The protein OZSIB_0600, a member of the UPF0102 family from a candidate bacterial phylum, offers a binder a chemically mixed surface. Three aromatic residues, Y95, F120 and W121, lie in loops and invite nonpolar cover, while the exposed edges of V116 and V117 add smaller greasy patches. Charge surrounds them: D47, D64 and D93 are acidic, R71 and R97 basic. A binder therefore has to bury aromatic surface without stranding charged groups. The binder here is a 73-residue minibinder, whose first two helices supply nearly all the contacts. None of the binding verdicts that follow has a measured affinity behind it; they are predictions, and the structures are computed too.

Target sequence: MTKTRQSLGRRGEELAAALLEGKGMVILGRNVRTRYGELDLVARDGDTVVFVEVRSRTQTAHGDPLETVSRAKQGRVTRMARWYLAAHHLPADTYCRFDVVGVVFAPGCPPQVTHVVNAFWA
Starting binder sequence: MRERKEALGNAVIRLARKRGLSASEHLELSFYVPDAVERDPSILSEENFRSPEAVDRLVEGLIEAYLEAKRRQ

Predicted complex (target, then binder):
């Protein structure tokens, strides 16, 4: 149990997973490590495999958790998607996409959880 | 604009599958669409999102542009 090291990040990932499940998605994996990088969550939305990055922050932190994904990261995500399909014996023609979930914690408020589909441009 | 970007992204997935694009082509298209919007922000204009049919026409046009660009490379 990695309580102290990932307290805020773990809470954010749990909230993200719950939001995605509430939308009818199925969580396939958490904290998935690939040779090309790490994936916070992997989910299924119908026939589409969804790679999810979870970004958590407090209200006092700078930066918008929904900032766009760089082009360099887009290439890495493509390689991770191909690796994931092969490693889990999924058809090579399985559709994949990349989403971001932003989680903002503020004192005295419920966490704000925002899901951005196809976050390569958001 | 987040709502329009989400609608666009959802329609891209649905129409790419309907058109029979490969998973690799769909992923390439998902990068192509934001680049297209950056070059022409009017893609996200209200007119293109007035109805499901308008969104579908927009996305079909984007798929065609992507396929055309791919053939030239």
């Amino acid at each position: 149990m990695t309580k102290t090291r990932q307290s805020l990040g773990r809470r954010g990932e749990e909230l993200a997973a719950a939001l995605l499940e509430g939308k009818g998605m199925v969580i396939l994996g958490r904290n998935v490590r690939t040779r090309y990088g790490e994936l916070d969550l992997v989910a299924r939305d119908g026939d589409t495999v969804v790679f999810v990055e979870v970004r958590s922050r407090t209200q006092t932190a700078h930066g918008d958790p929904l900032e766009t994904v760089s082009r360099a990261k887009q290439g890495r995500v493509t390689r991770m998607a191909r690796w994931y399909l092969a490693a889990h014996h999924l058809p090579a023609d399985t559709y994949c996409r990349f989403d971001v979930v932003g989680v903002v914690f503020a004192p005295g408020c419920p966490p704000q959880v925002t899901h951005v589909v196809n976050a390569f441009w958001a | 604009m987040r709502e329009r970007k989400e609608a666009l992204g959802n329609a891209v997935i649905r129409l790419a599958r309907k058109r029979g694009l490969s998973a690799s082509e769909h992923l390439e298209l998902s990068f192509y669409v934001p680049d297209a919007v950056e070059r022409d922000p009017s893609i996200l204009s209200e007119e293109n999102f007035r109805s499901p049919e308008a969104v579908d026409r927009l996305v079909e046009g984007l798929i065609e542009a992507y396929l055309e660009a791919k053939r030239r490379q």

In the starting model, the binder's K5, L8, P34 and V37 cover the target's W121, while its I13 lies against R97. The binder's A16, R17 and H26 gather around Y95, and its D35 forms a salt bridge with R71. Each design below is compared with the parent sequence, meaning the best one so far.

The first design carries the mutation F31E, in helix 2 of the binder. By the model it is far more likely to bind, and it becomes the parent sequence. F31 rests on Q74 and F120 of the target; E31 instead hydrogen-bonds to T78. Elsewhere, the binder's E6 now meets V116, V12 meets F120, and R17 gains a salt bridge with D47, while L27 loses its packing on T78. A polar side chain probably suits the neighbourhood of Q74 and T78 better than an exposed aromatic ring.

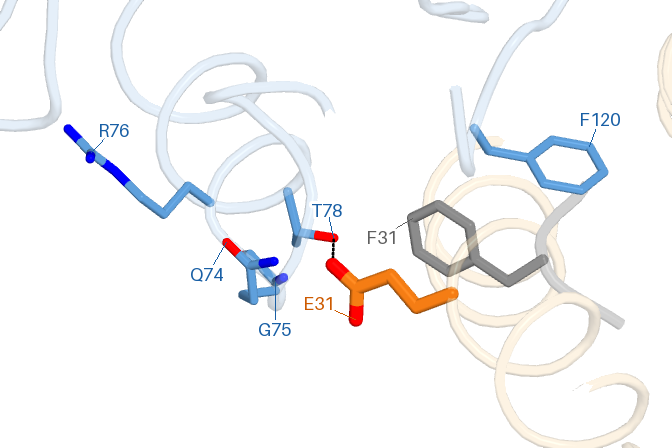
Close-up of F31E, with the old side chain in gray, the new one in orange and the target's residues, including Q74, T78 and F120, in blue. Here and below, any dashes link polar atoms that lie close in one sampled model; the text counts only contacts that most of the models share.

A23V/H26F changes two neighbouring positions at the start of helix 2. Predicted affinity is far lower, and the parent sequence stands. In the parent, A23 sits against D93 and Y95, and H26 packs on Y95 while its side chain hydrogen-bonds to the backbone of C96. The model no longer places either new residue reliably. Phenylalanine cannot make histidine's hydrogen bond, which may contribute, but the two mutations are not separated here.

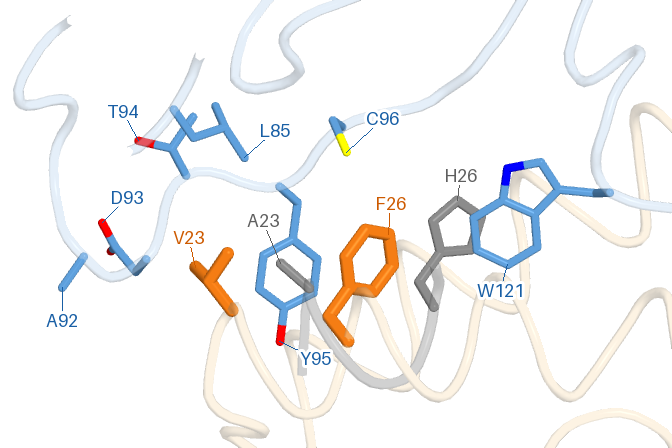
Close-up of A23V/H26F, with D93, Y95 and C96 among the target residues drawn.

The next design, K5R/L27P, is also far less likely to bind by the model, and neither mutation is kept. K5 lies on W121 from helix 1; L27, in helix 2, makes only light contact with T78, A81 and C96. Both replacements lack a dependable modelled position. Proline tends to disrupt helices, so L27P is the likelier source of the damage, though the pairing with K5R leaves this unproven.

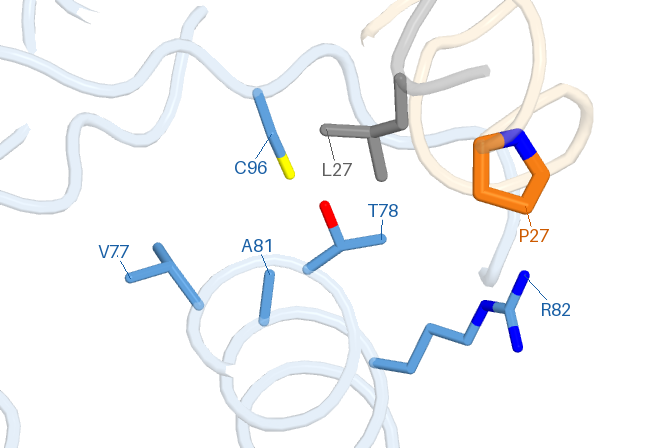
Close-up of L27P, with T78, A81 and C96 among the target residues drawn.

K5A tests the lysine position alone, and its predicted affinity is lower; the parent sequence is unchanged. Alanine no longer reaches the target steadily, and the binder's L8 loses its packing on W121 as well. The long, partly nonpolar lysine chain probably helps to cover the tryptophan, a job for which alanine is too short.

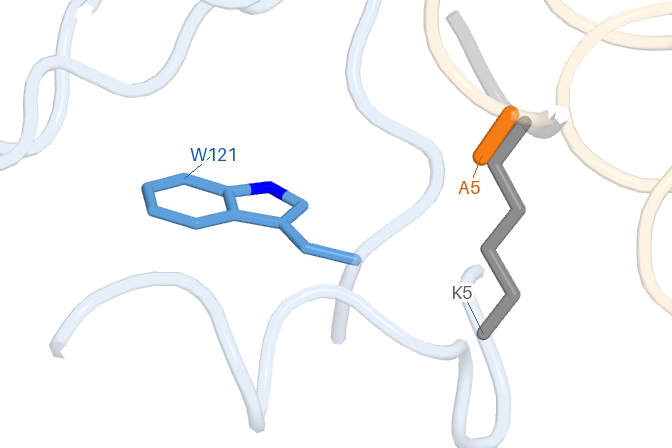
Close-up of K5A beside the target's W121.

With R2Y/A16V, both in helix 1, binding becomes far less likely in the model, and the design is set aside. R2 forms a salt bridge with D64 and packs on L66; Y2 only grazes D64, L66 and V116. Residue 16 touches Y95 lightly before and after, but the nearby I13 loses its contacts with Y95 and R97, while L27 gains A81. A neutral tyrosine cannot replace the arginine's salt bridge, which may explain part of the drop; A16V may account for the rest.

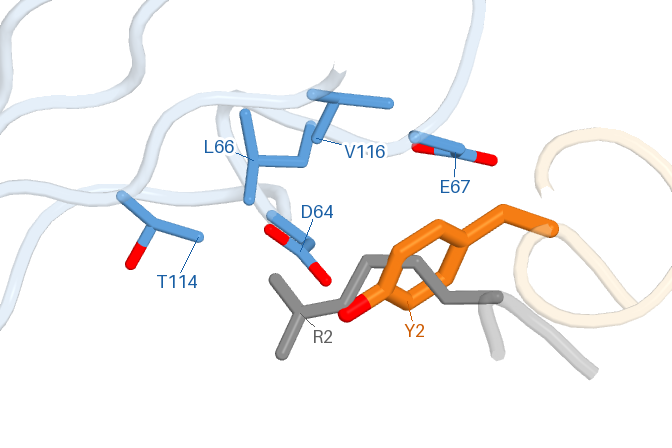
Close-up of R2Y, with D64, L66 and V116 among the target residues drawn.

V12D/R17N alters two more helix 1 positions. Its predicted affinity is far lower, so both original residues remain. V12 packs on F120, whereas R17 pairs with D47, hydrogen-bonds to T48, packs on Y95 and makes a backbone hydrogen bond to Y95. The new side chains have no trustworthy placement. One mutation puts a charge beside an aromatic ring and the other removes the charge that faces D47; either could be harmful, and this design cannot say which matters more.

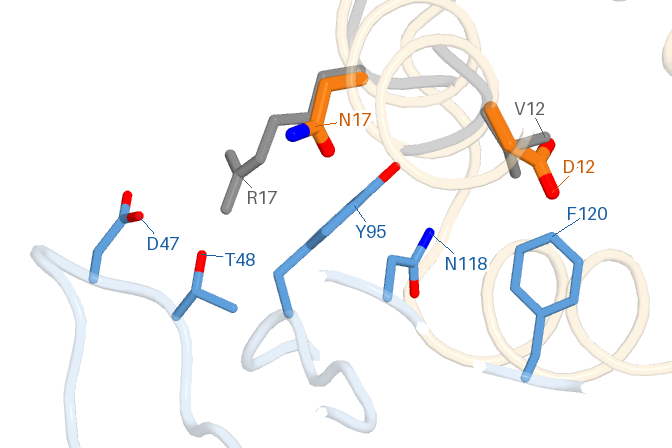
Close-up of V12D/R17N laid onto the earlier design's pose, with D47, T48, Y95 and F120 among the target residues drawn.

N10E, midway along helix 1, gives a design more likely to bind by the model, and E10 joins the parent sequence. N10 packs on V117, yet E10 merely brushes it. The contacts therefore do not account for the improvement.

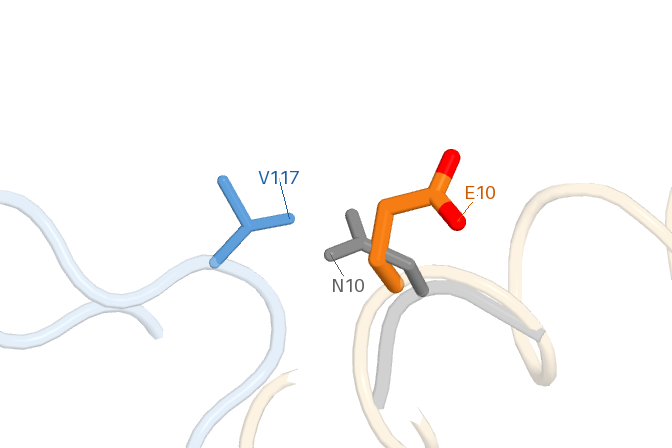
Close-up of N10E beside the target's V117.

For P34I, in helix 2, the prediction is essentially level with the parent, which is retained. P34 packs on R71, F120 and W121; I34 keeps F120, gives up the other two and picks up Q74. Both side chains are nonpolar, which may be why the exchange costs little.

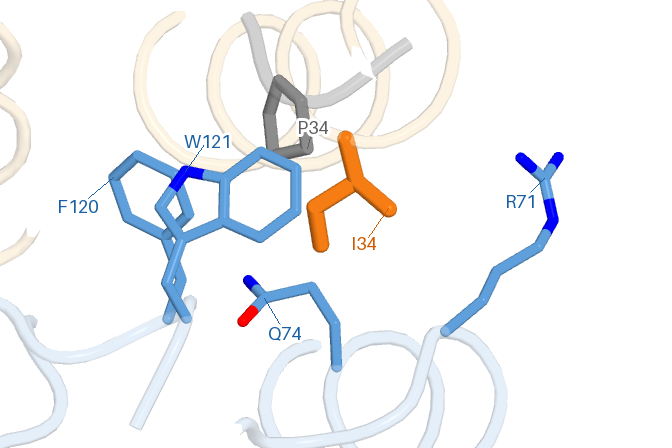
Close-up of P34I, with R71, Q74, F120 and W121 of the target drawn.

Replacing a charged residue with a greasy one, E6I lowers the predicted affinity, and E6 stays. Both residues pack on V116, so the direct contact does not explain the loss. Around Y95, however, I13 loses its packing and R17 its backbone hydrogen bond, and the H26 side chain lets go of the C96 backbone. The nonpolar side chain may shift the helix slightly.

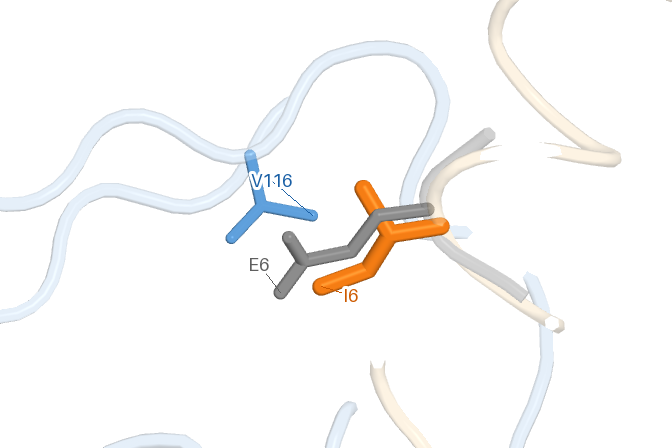
Close-up of E6I beside the target's V116.

The same position takes a polar, uncharged residue in E6Q, and the model sees hardly any difference from the parent sequence, which is kept. Q6 makes light contact with H115 and V116, while the binder's E10 now packs on V117. Position 6 seems to tolerate the loss of charge as long as the side chain remains polar.

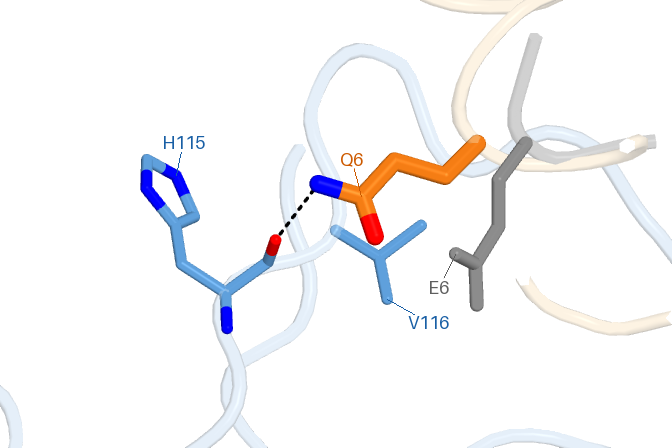
Close-up of E6Q, with H115 and V116 of the target drawn.

A16G removes a single methyl group from helix 1, yet predicted affinity falls a long way, and alanine is retained. A16 itself only skims Y95, and G16 has no steady contact. The larger losses are nearby: I13 comes away from Y95 and R97, and the R17 backbone loses its hydrogen bond to Y95. Glycine makes helices more flexible, which may loosen this stretch.

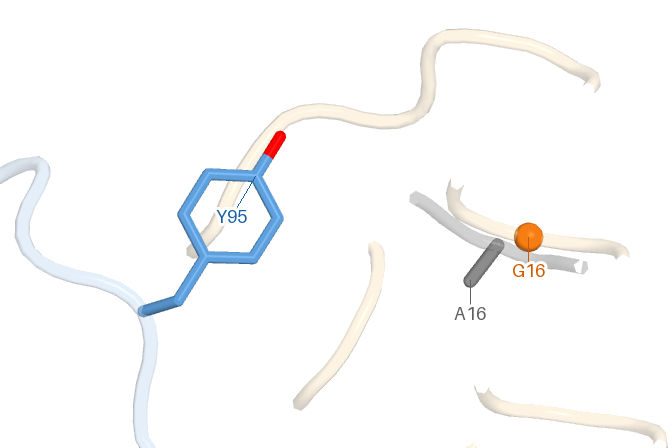
Close-up of A16G beside the target's Y95.

I13V is another small trim, and this design too is far less likely to bind by the model; I13 remains. The isoleucine packs on Y95, R97 and N118, but valine holds only N118. V12 and V33 also lose F120, and the R17 backbone loses Y95, against one gain, L27 on C96. The shorter side chain probably fills this central spot too poorly.

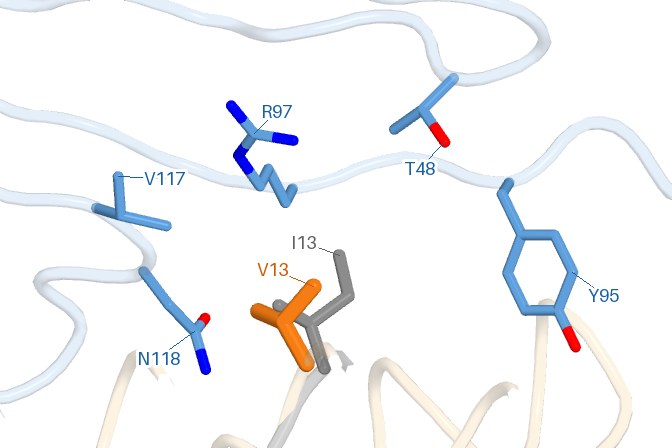
Close-up of I13V, with Y95, R97 and N118 among the target residues drawn.

In V12R/L27A, a charged residue replaces V12 and a smaller one replaces L27. Predicted affinity is far lower, and neither is carried forward. V12 packs on F120 and L27 on T78, but the model gives no settled position for either replacement. As with V12D/R17N, a charge at position 12 coincides with a collapse, again alongside a second mutation that could share the blame.

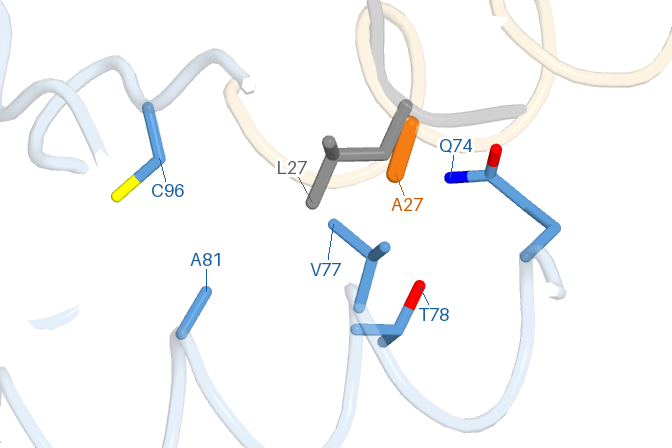
Close-up of L27A laid onto the earlier design's pose, with T78, A81 and C96 among the target residues drawn.

I13Q returns to the centre of helix 1 with a polar side chain. The model rates it far less likely to bind, so isoleucine stays in place. Q13 keeps R97 but loses Y95 and N118, and H26 drops its hydrogen bond to the C96 backbone, while L27 gains A81. Glutamine is long enough but less nonpolar, and probably covers the tyrosine ring less well.

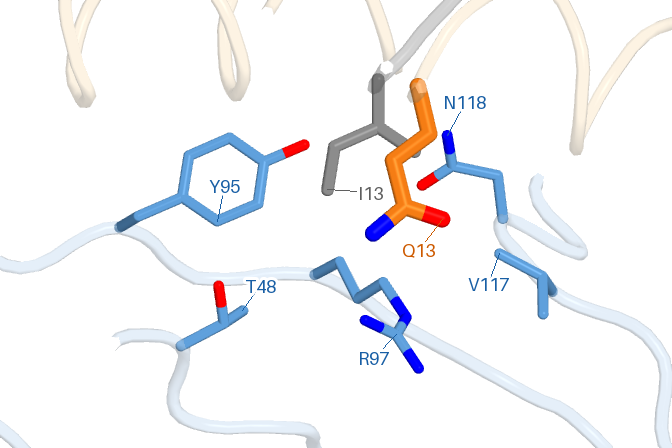
Close-up of I13Q, with Y95, R97 and N118 among the target residues drawn.

A16I enlarges the alanine, and here as well predicted affinity is far lower; A16 is kept. I16 packs on Y95 more firmly than alanine does, but I13 loses that same tyrosine and the R17 backbone its hydrogen bond. The extra bulk probably crowds out better-placed neighbours.

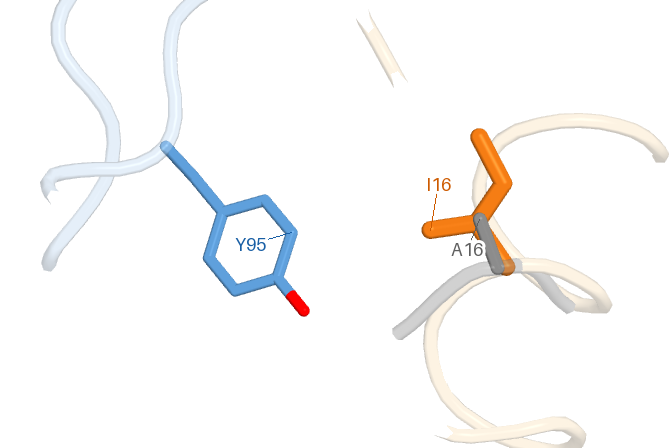
Close-up of A16I beside the target's Y95.

E10Q removes the charge at position 10 and leaves the prediction about where it was, so E10 remains. Q10 packs on V117, which E10 only brushes, while I13 loses N118. The charge itself therefore seems to matter little here.

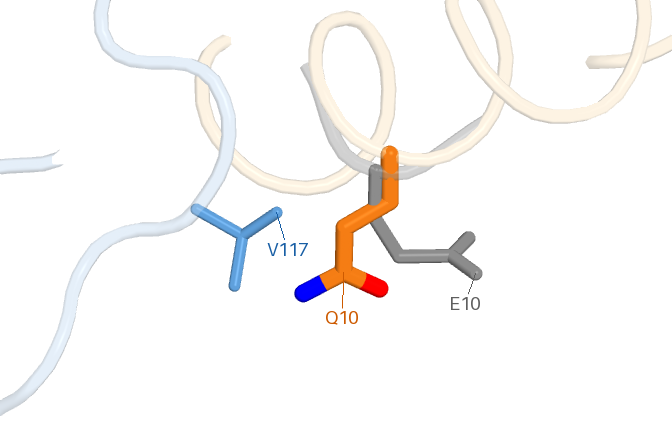
Close-up of E10Q beside the target's V117.

I13Y/L27Q pairs a large aromatic residue in helix 1 with a polar one in helix 2. By the model it is more likely to bind, and both mutations enter the parent sequence. Y13 keeps the isoleucine's contacts with Y95, R97 and N118, and adds packing on T48 and a hydrogen bond to it. Q27 only grazes T78, where L27 packed. E10 gains V117, and the R17 backbone loses Y95. The tyrosine's added reach is a plausible source of the gain, but L27Q may contribute.

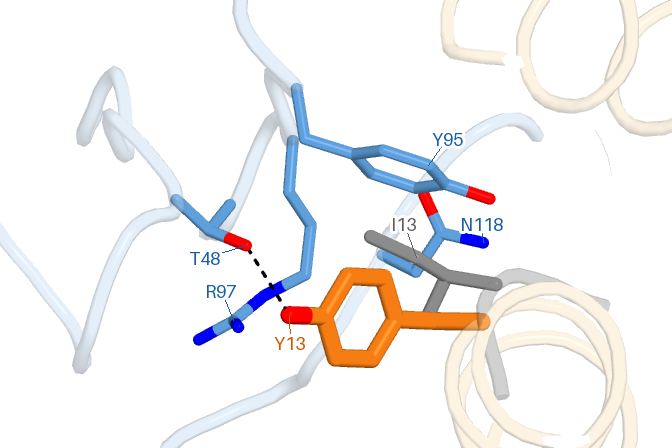
Close-up of I13Y, with T48, Y95, R97 and N118 of the target drawn.

This last design is the best overall, and by the model far more likely to bind than the starting sequence. It carries F31E, N10E, I13Y and L27Q.

Final binder sequence: MRERKEALGEAVYRLARKRGLSASEHQELSEYVPDAVERDPSILSEENFRSPEAVDRLVEGLIEAYLEAKRRQ

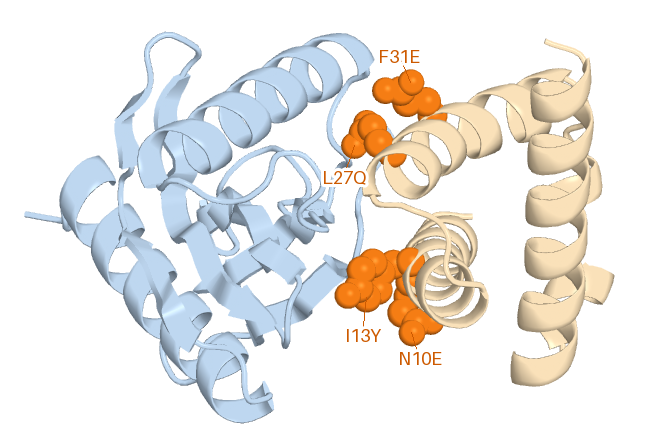
The whole final complex, with the target in pale blue, the binder in pale orange and the side chains that differ from the start as orange spheres.

Taken together, the predictions favor a binder whose first helix fills the space around Y95 closely. Position 13 is central: it needs a large side chain with nonpolar surface, and valine and glutamine both fall short. Tyrosine looks best, although it was tried only together with L27Q. Position 16 favors alanine, since glycine and isoleucine are each heavily penalized alone, and valine fares no better in a pair.

Around this core, the target's acidic residues call for basic partners, R2 for D64 and R17 for D47, though both arginines were replaced only in pairs. W121 favors the long chain of K5 over alanine. F120 appears to want a nonpolar neighbour at position 12, where charged residues appear only in failing pairs. H26 contacts Y95, C96 and N118 in the final model and is probably worth keeping, on similarly paired evidence.

Elsewhere, polar residues do well. Glutamate is strongly favored over phenylalanine at position 31, position 6 accepts glutamate or glutamine but not isoleucine, and position 10 accepts either of the same two polar residues. Position 34 takes proline or isoleucine equally. The things to avoid are extra bulk or glycine at position 16, a shortened residue 13, greasy side chains at positions 6 and 31, and, more tentatively, proline within helix 2.